# Tuning a nanobody against the protease Prp

The target is the ribosomal processing cysteine protease Prp from *Vagococcus*.

Target sequence: MIDVAFTHNKQHQIVAFEMSGHAGSGPCGYDIVCAACSALSINTVNSISQLANFDLIVEVDDGYLFATLPEDITKEQLKISQILLSSLLIGLDEIEKEYSQFIQVTKN

Starting nanobody, numbered sequentially along the chain: QVQLQESGGGLVQAGGSLRLSCAVSGITISIYDMYWYRQAPGKQRELVAIIDTDGLTLYADSAKGRFTISRDNTKNTVYLQMDNLKPEDTAVYYCNAEGLVREYWGQGTQVTVSS

The predicted pose of the binder on its target:
């Protein structure tokens, strides 16, 4: 199972997400749930870098991804990042609806 | 290491004044909203005042007209000027820095107002 957790601040803005585990939705190299989650999260990290002009603080390990906003971003950078992070959440929620036995999304 | 250190508390007679200071190290307060909270014995912690990164201030009803929050980003310090103090203002006063992602708390300073 893949565990995805989104962290919100007191203003209800997404400030971090964490992804851990393996879906087990197929044999090695054919795990469509893992592939979909990885594609969405990688695209989100790269899109924030290219479209909002700042980098998320990212930790990566085998079966693990953690990404968080830096403290010192502008209001415009924050706005763009919220759109892109919300898009990630929407995509992961839709995968969870279809593949609930392989992925769980938690909103903290 | 982020550290918020409150000072300026103490014992004062009703009607008196105190100025609290919160000296901050390990972060630059310019990107943090700064808060004063207080907690009286047997009560929940309550908001006293806010000053945001743009210098905009908000006060709890109990503090309006008597307390003034200010910030000096060059000294990395936040202040709470407390005038016309009442026995009901007796509490431990806490400084708080709230960033986009993280927040930090001081250890508190005791304010005691005698009648």
């Amino acid at each position: 199972m893949i565990d995805v957790a989104f962290t919100h601040n007191k203003q209800h803005q997404i400030v971090a997400f964490e992804m851990s585990g393996h879906a087990g939705s197929g044999p090695c190299g054919y795990d469509i749930v893992c592939a979909a989650c990885s594609a969405l999260s990688i695209n989100t990290v790269n899109s924030i870098s290219q479209l909002a002009n700042f980098d998320l603080i990212v930790e990566v390990d085998d079966g693990y991804l953690f990404a968080t906003l830096p403290e010192d971003i502008t209001k415009e950078q924050l706005k763009i990042s919220q759109i892109l992070l919300s898009s990630l959440l929407i995509g992961l929620d839709e995968i969870e609806k279809e593949y609930s036995q392989f992925i769980q999304v938690t909103k903290n | 290491q982020v550290q918020l250190q409150e000072s300026g508390g103490g014992l004062v007679q009703a009607g008196g004044s105190l100025r609290l200071s919160c000296a901050v190290s390990g972060i630059t307060i310019s990107i943090y909203d700064m808060y004063w909270y207080r907690q009286a014995p047997g009560k929940q912690r309550e908001l006293v005042a806010i000053i945001d990164t743009d210098g905009l201030t908000l006060y709890a009803d109990s503090a309006k007209g008597r307390f003034t929050i200010s910030r000096d980003n060059t000294k990395n310090t936040v202040y709470l000027q407390m005038d016309n103090l009442k026995p009901e203002d007796t509490a431990v006063y806490y400084c708080n820095a709230e960033g986009l992602v993280r927040e930090y708390w001081g250890q508190g300073t005791q304010v005691t107002v005698s009648s």

Every structure and outcome here is a computed prediction, with no binding measurement behind it.

## 1. I31N + V101I

I31N + V101I underperforms the starting design in silico by a wide margin. In the original, I31 in the nanobody's CDR1 loop rests against target E71 and D72, while V101 in CDR3 nestles against target V15, L69 and E71. The mutant has no reliable placement on Prp. Lost hydrophobic surface at 31 or crowding at 101 could be responsible.

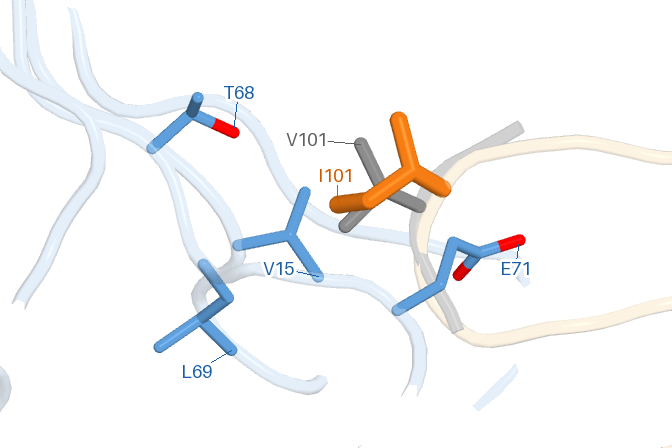
V101I near target V15, T68, L69 and E71, with the old side chain in gray, the new one in orange and target residues in blue. In every panel, a dashed line is a polar contact in that particular model; the text counts only contacts that most of the models share.

## 2. Y32L + R102H

Y32L + R102H performs about the same in silico, so the start remains the working design. In CDR1, Y32 only grazes target E71, and leucine finds no lasting partner. In CDR3, H102 keeps arginine's backbone hydrogen bond to E71 and adds a side-chain bond. Nanobody Y104 also bonds to E71, and nanobody E98 meets target K10, yet these extra contacts bring no net gain.

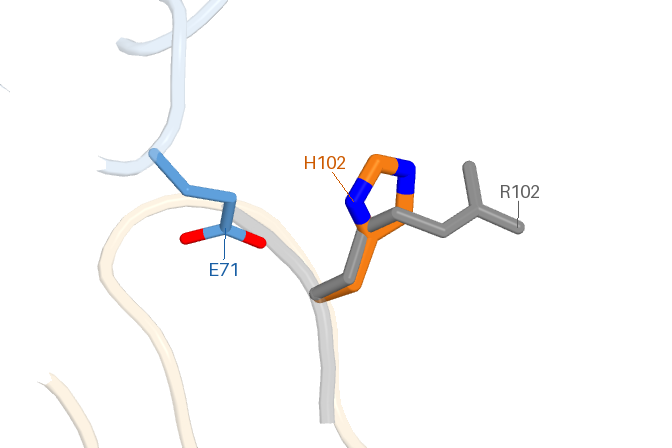
R102H beside target E71.

## 3. G99W + L100M

G99W + L100M heavily underperforms in silico. Both sites lie in CDR3, where G99 skims target E71 and L100 tucks against target L69, I73 and L78, its backbone hydrogen-bonding to N9 and E71. With a bulky ring beside a more flexible hydrophobic chain, the predicted docking becomes uncertain. Either substitution could be the cause.

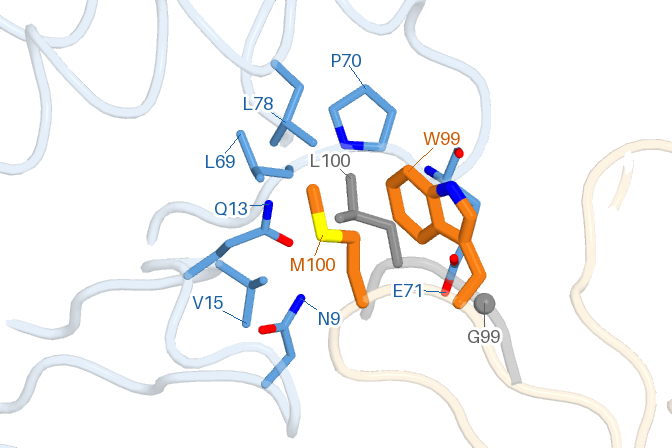
G99W + L100M laid onto the earlier design's pose, with target N9, V15, L69, E71 and L78.

## 4. G99Q

On its own, G99Q underperforms badly in silico. Glycine hardly contacts the target, yet glutamine here leaves no dependable complex. Glycine may permit a backbone shape or close approach that positions the neighboring nanobody residues L100 and V101.

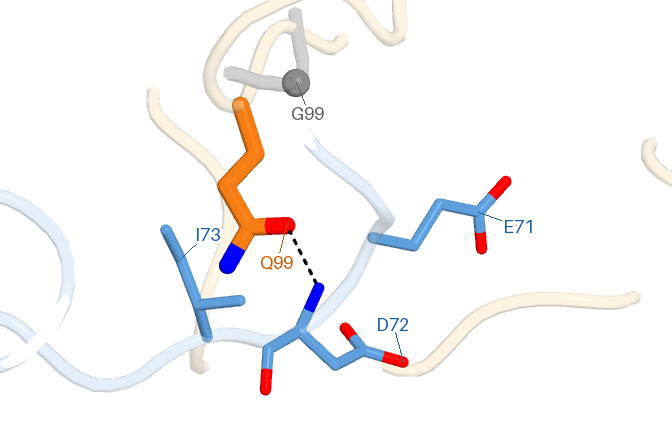
G99Q near target E71, D72 and I73.

## 5. L100N

L100N also underperforms by a large margin in silico, and its binding mode is unresolved. Asparagine is close to leucine in size, but its amide needs hydrogen-bond partners. The hydrophobic patch of target L69, I73 and L78 probably offers too few.

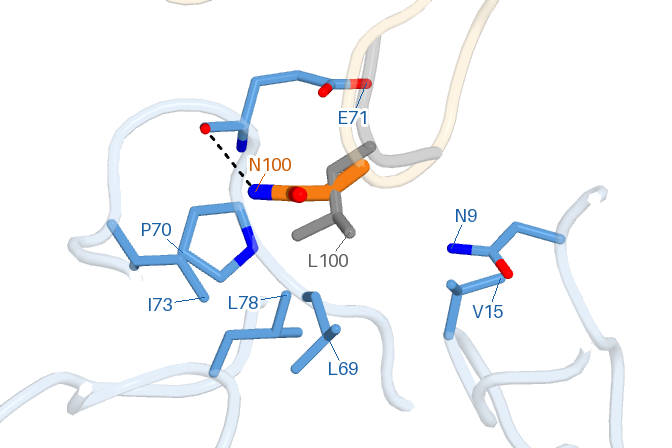
L100N among target N9, V15, L69, E71, I73 and L78.

## 6. D54N + G99S

With D54N + G99S, the nanobody severely underperforms in silico. D54N removes a negative charge from CDR2 at the fringe of target K75, and G99S adds a small side chain near target E71. No convincing fit emerges. This is consistent with a need for glycine at 99, though the lost charge may contribute.

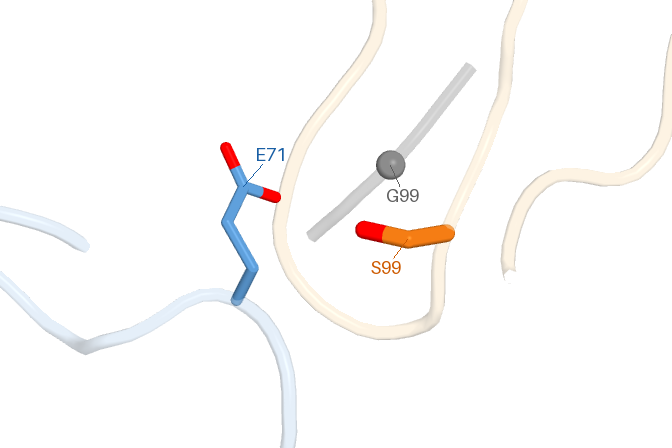
G99S next to target E71.

## 7. L100Y + R102I

L100Y + R102I greatly underperforms the working design in silico and has no trustworthy docked position. Tyrosine may be too large for the space leucine fills by target L69, I73 and L78. Nanobody R102 bonds to target E71 through its backbone, which a β-branched isoleucine could also disturb.

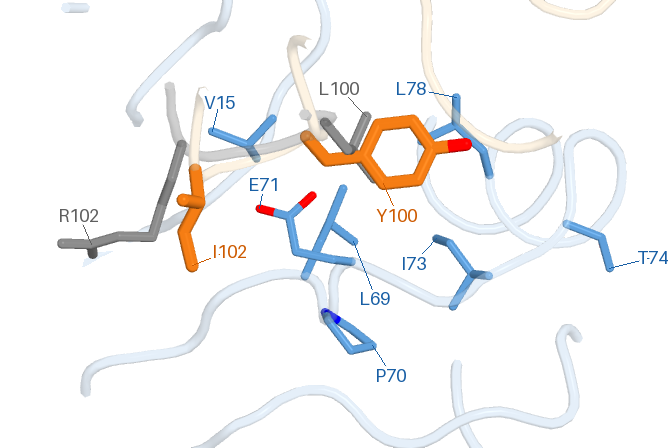
L100Y + R102I with target V15, L69, E71, I73 and L78.

## 8. L100V + R102Q

L100V + R102Q underperforms in silico, plainly but less severely. Its placement is again uncertain. Valine stays hydrophobic but may be too short for the target patch that leucine covers, while glutamine removes a positive charge near target E71. Their effects cannot be separated.

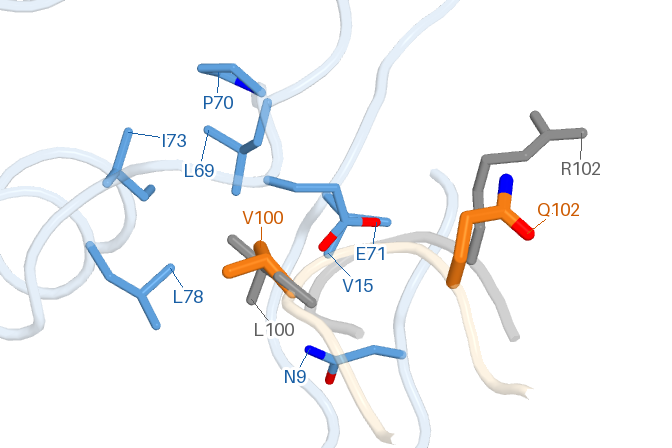
L100V + R102Q with target N9, V15, L69, E71, I73 and L78.

## 9. E103Q

The single substitution E103Q sharply underperforms in silico. E103 in CDR3 forms a salt bridge with target K10, and its neutral counterpart yields no well-defined complex. The charge pair seems to help hold this version of the nanobody in place.

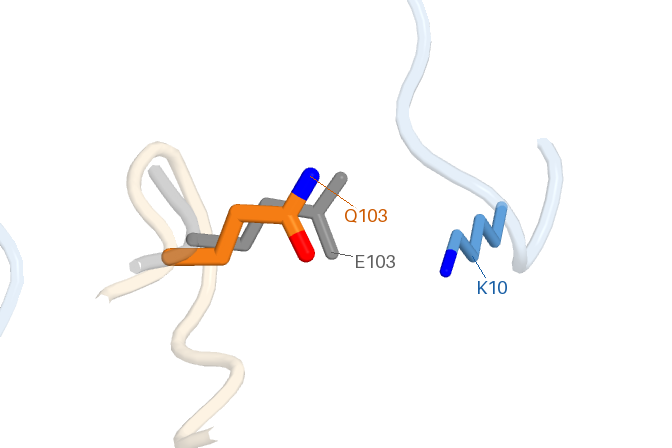
E103Q beside target K10.

## 10. Y32F + L100Y

In silico, Y32F + L100Y underperforms by a long way, with no clear docking arrangement. Y32F only removes a hydroxyl from a residue at the edge of target E71. Suspicion falls more on L100Y, which again puts a polar-tipped ring at a hydrophobic site, but it is not tested alone.

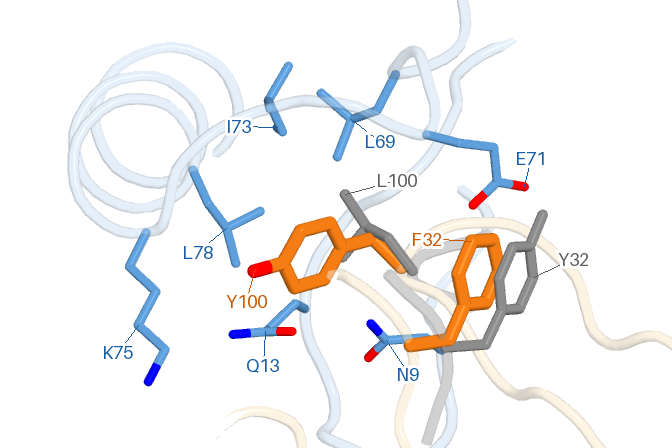
Y32F + L100Y with target N9, L69, E71, I73, K75 and L78.

## 11. I31Y + V101H

I31Y + V101H strongly outperforms the start in silico and becomes the working design. Where I31 met target E71 and D72, the broad ring of Y31 lies along D72, I73 and T74. H101 retains valine's contacts with target V15 and E71, including the backbone bond, and adds hydrogen bonds to T68 and the backbone of L69.

Nanobody T28 and Y32 now hydrogen-bond to target D72, while R102 loses its bond to E71. Both loops appear better fitted, though neither substitution can take sole credit.

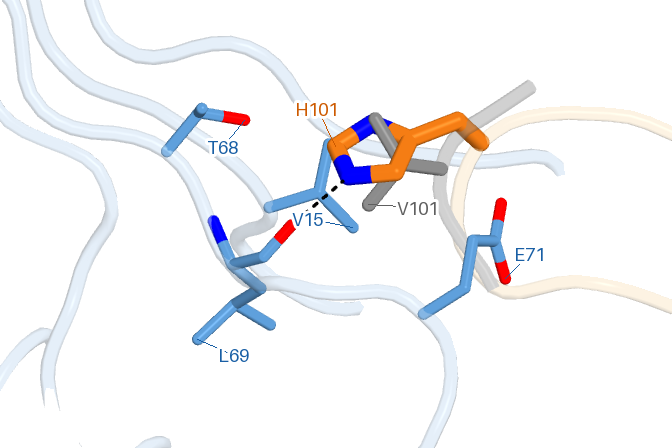
V101H with target V15, T68, L69 and E71.

## 12. G99R + H101N

G99R + H101N underperforms the new working design dramatically in silico, and the complex can no longer be modelled with confidence. Arginine replaces the glycine that brushes target Q11 and E71. Asparagine can hydrogen-bond, but may lack histidine's reach to target T68 and L69. Losing glycine could be enough, given G99Q.

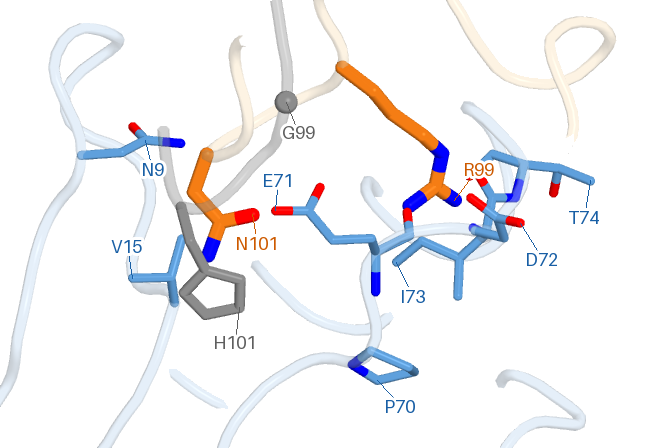
G99R + H101N laid onto the earlier design's pose, with target N9, V15, E71, D72 and I73.

## 13. Y31H + E103W

Y31H + E103W falls far short, underperforming in silico. H31 still touches target I73 and T74 and bonds to the I73 backbone, but leaves D72. W103 gives up the salt bridge to target K10 and finds nothing stable instead. Nanobody Y32 loses D72 and D33 loses its salt bridge to target K75, losses that a new bond from nanobody T53 to K75 apparently cannot offset.

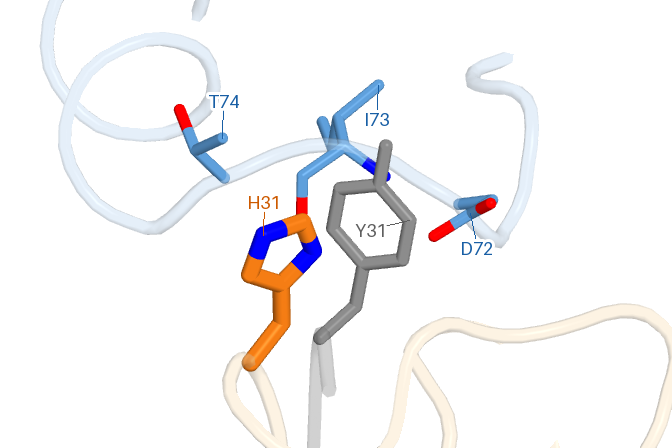
Y31H alongside target D72, I73 and T74.

## 14. Y31R

Y31R alone underperforms steeply in silico. Arginine gains a salt bridge and a hydrogen bond with target D72 and still touches I73 and T74, while nanobody T53 and D54 engage target K75. However, as in the previous mutant, nanobody Y32 loses D72 and D33 loses K75. Tyrosine at 31 may matter for holding its neighbors in position.

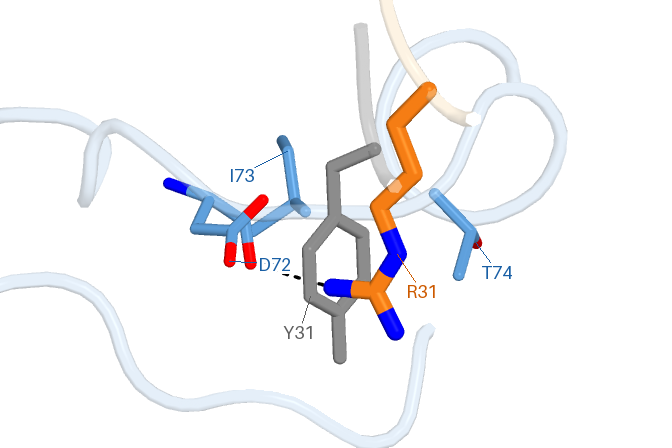
Y31R alongside target D72, I73 and T74.

## 15. Y32R

Y32R outperforms the working design in silico and takes its place. Arginine keeps tyrosine's hydrogen bond to the backbone of target E71 and forms salt bridges with E71 and D72, a likely good match for this acidic pair. Nanobody I27 also comes to rest on E71. The bridge from nanobody E103 to target K10 disappears, so it seems dispensable in this setting.

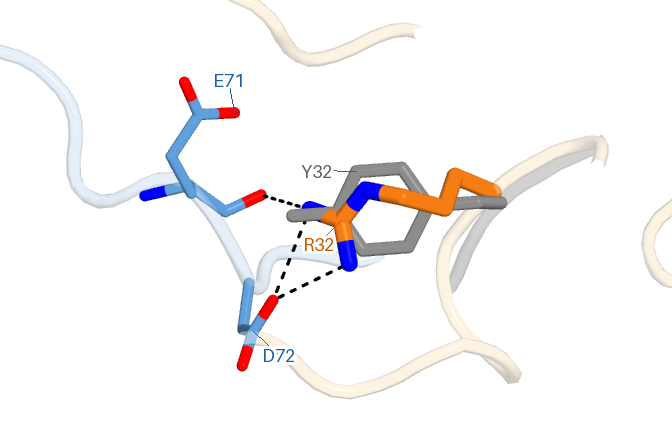
Y32R with target E71 and D72.

## 16. T28R + L100F

A large drop follows T28R + L100F, which underperforms in silico and has no credible bound orientation. T28 in CDR1 bonds to target D72 through both backbone and side chain, a short-range arrangement arginine may not reproduce. Phenylalanine is hydrophobic, but its ring may fit poorly against target L69, I73 and L78.

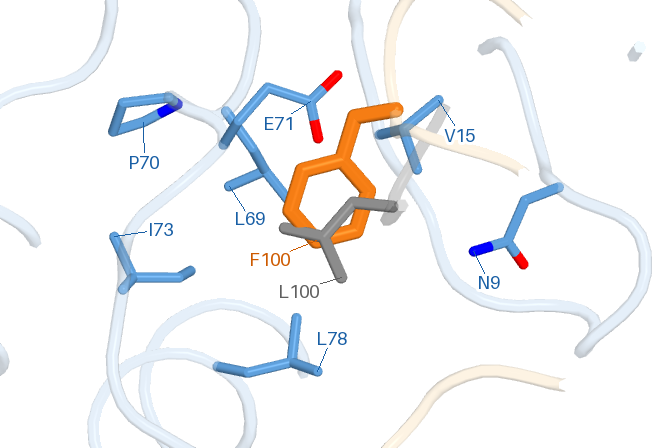
L100F among target N9, V15, L69, E71, I73 and L78.

## 17. I27V + H101R

I27V + H101R underperforms substantially in silico. V27 preserves the CDR1 contact with target E71. R101 keeps the hydrogen bonds to target L69 and E71 and adds a salt bridge to E71, and nanobody E103 regains target K10. But R101 loses histidine's contact with V15 and its hydrogen bond to T68. Those losses may matter, though the contacts do not fully explain so large a decline.

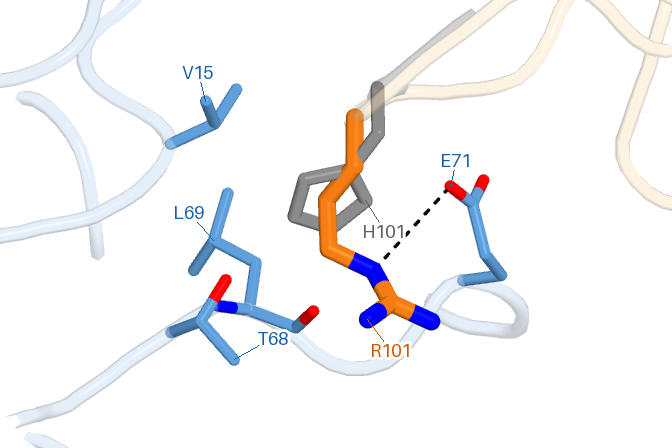
H101R with target V15, T68, L69 and E71.

## 18. R32H + L100I

R32H + L100I outperforms the working design in silico and is carried forward. H32 trades arginine's salt bridges for a hydrogen bond to target D72 and close contact with E71, while still bonding to the E71 backbone. I100 keeps leucine's backbone bonds to target N9 and E71 and its contacts with L69 and I73, but touches V15 in place of L78. A better shape match is plausible, though either substitution could drive the gain.

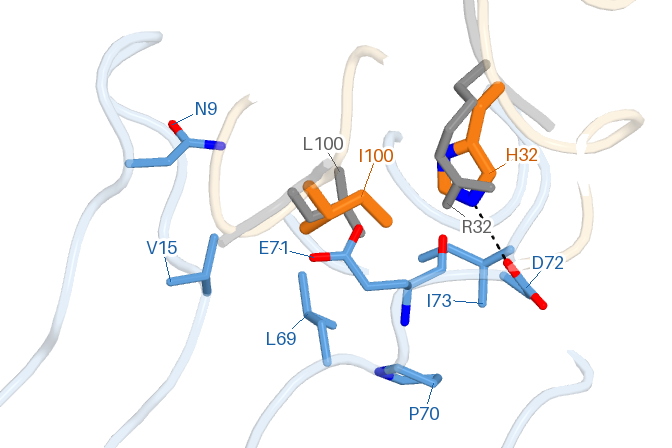
R32H + L100I with target N9, V15, L69, E71, D72 and I73.

## What Prp wants from a binder

The best design overall carries I31Y + Y32H + L100I + V101H. It far outperforms the start in silico and has a confidently predicted interface.

Final sequence: QVQLQESGGGLVQAGGSLRLSCAVSGITISYHDMYWYRQAPGKQRELVAIIDTDGLTLYADSAKGRFTISRDNTKNTVYLQMDNLKPEDTAVYYCNAEGIHREYWGQGTQVTVSS

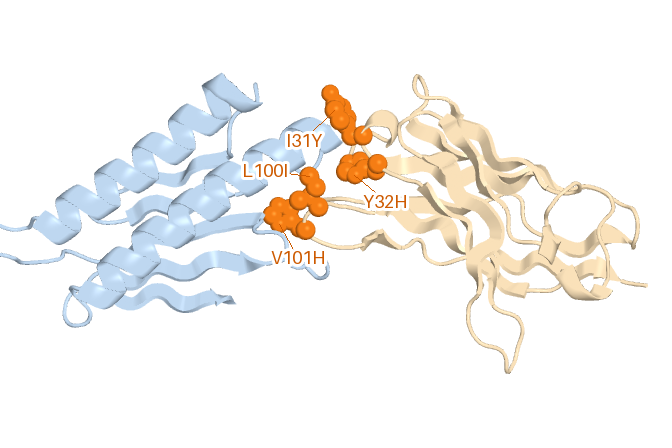
The final complex, with the target in pale blue, the nanobody in pale orange and side chains that differ from the start as orange spheres.

The predictions favor gripping the target's L69–T74 loop with both CDR1 and CDR3. In CDR1, they favor tyrosine at 31 lying along target D72 to T74, and a hydrogen-bond donor at 32, histidine or arginine, facing E71 and D72. Nanobody T28 bonds to D72, D33 pairs with target K75, and I27 and Y104 flank E71.

In CDR3, they favor glycine at 99 and leucine or isoleucine at 100, covering the hydrophobic patch around target L69 and I73 while the backbone bonds to N9 and E71. Histidine at 101 combines contact with target V15 and hydrogen bonds to T68 and L69.

The changes to avoid are any side chain at 99 and polar, aromatic or undersized residues at 100, although much of that evidence comes from paired substitutions. Extra salt bridges are no guarantee on this acidic loop: arginine helps at 32, but mutants with it at 31 or 101 fare far worse in silico.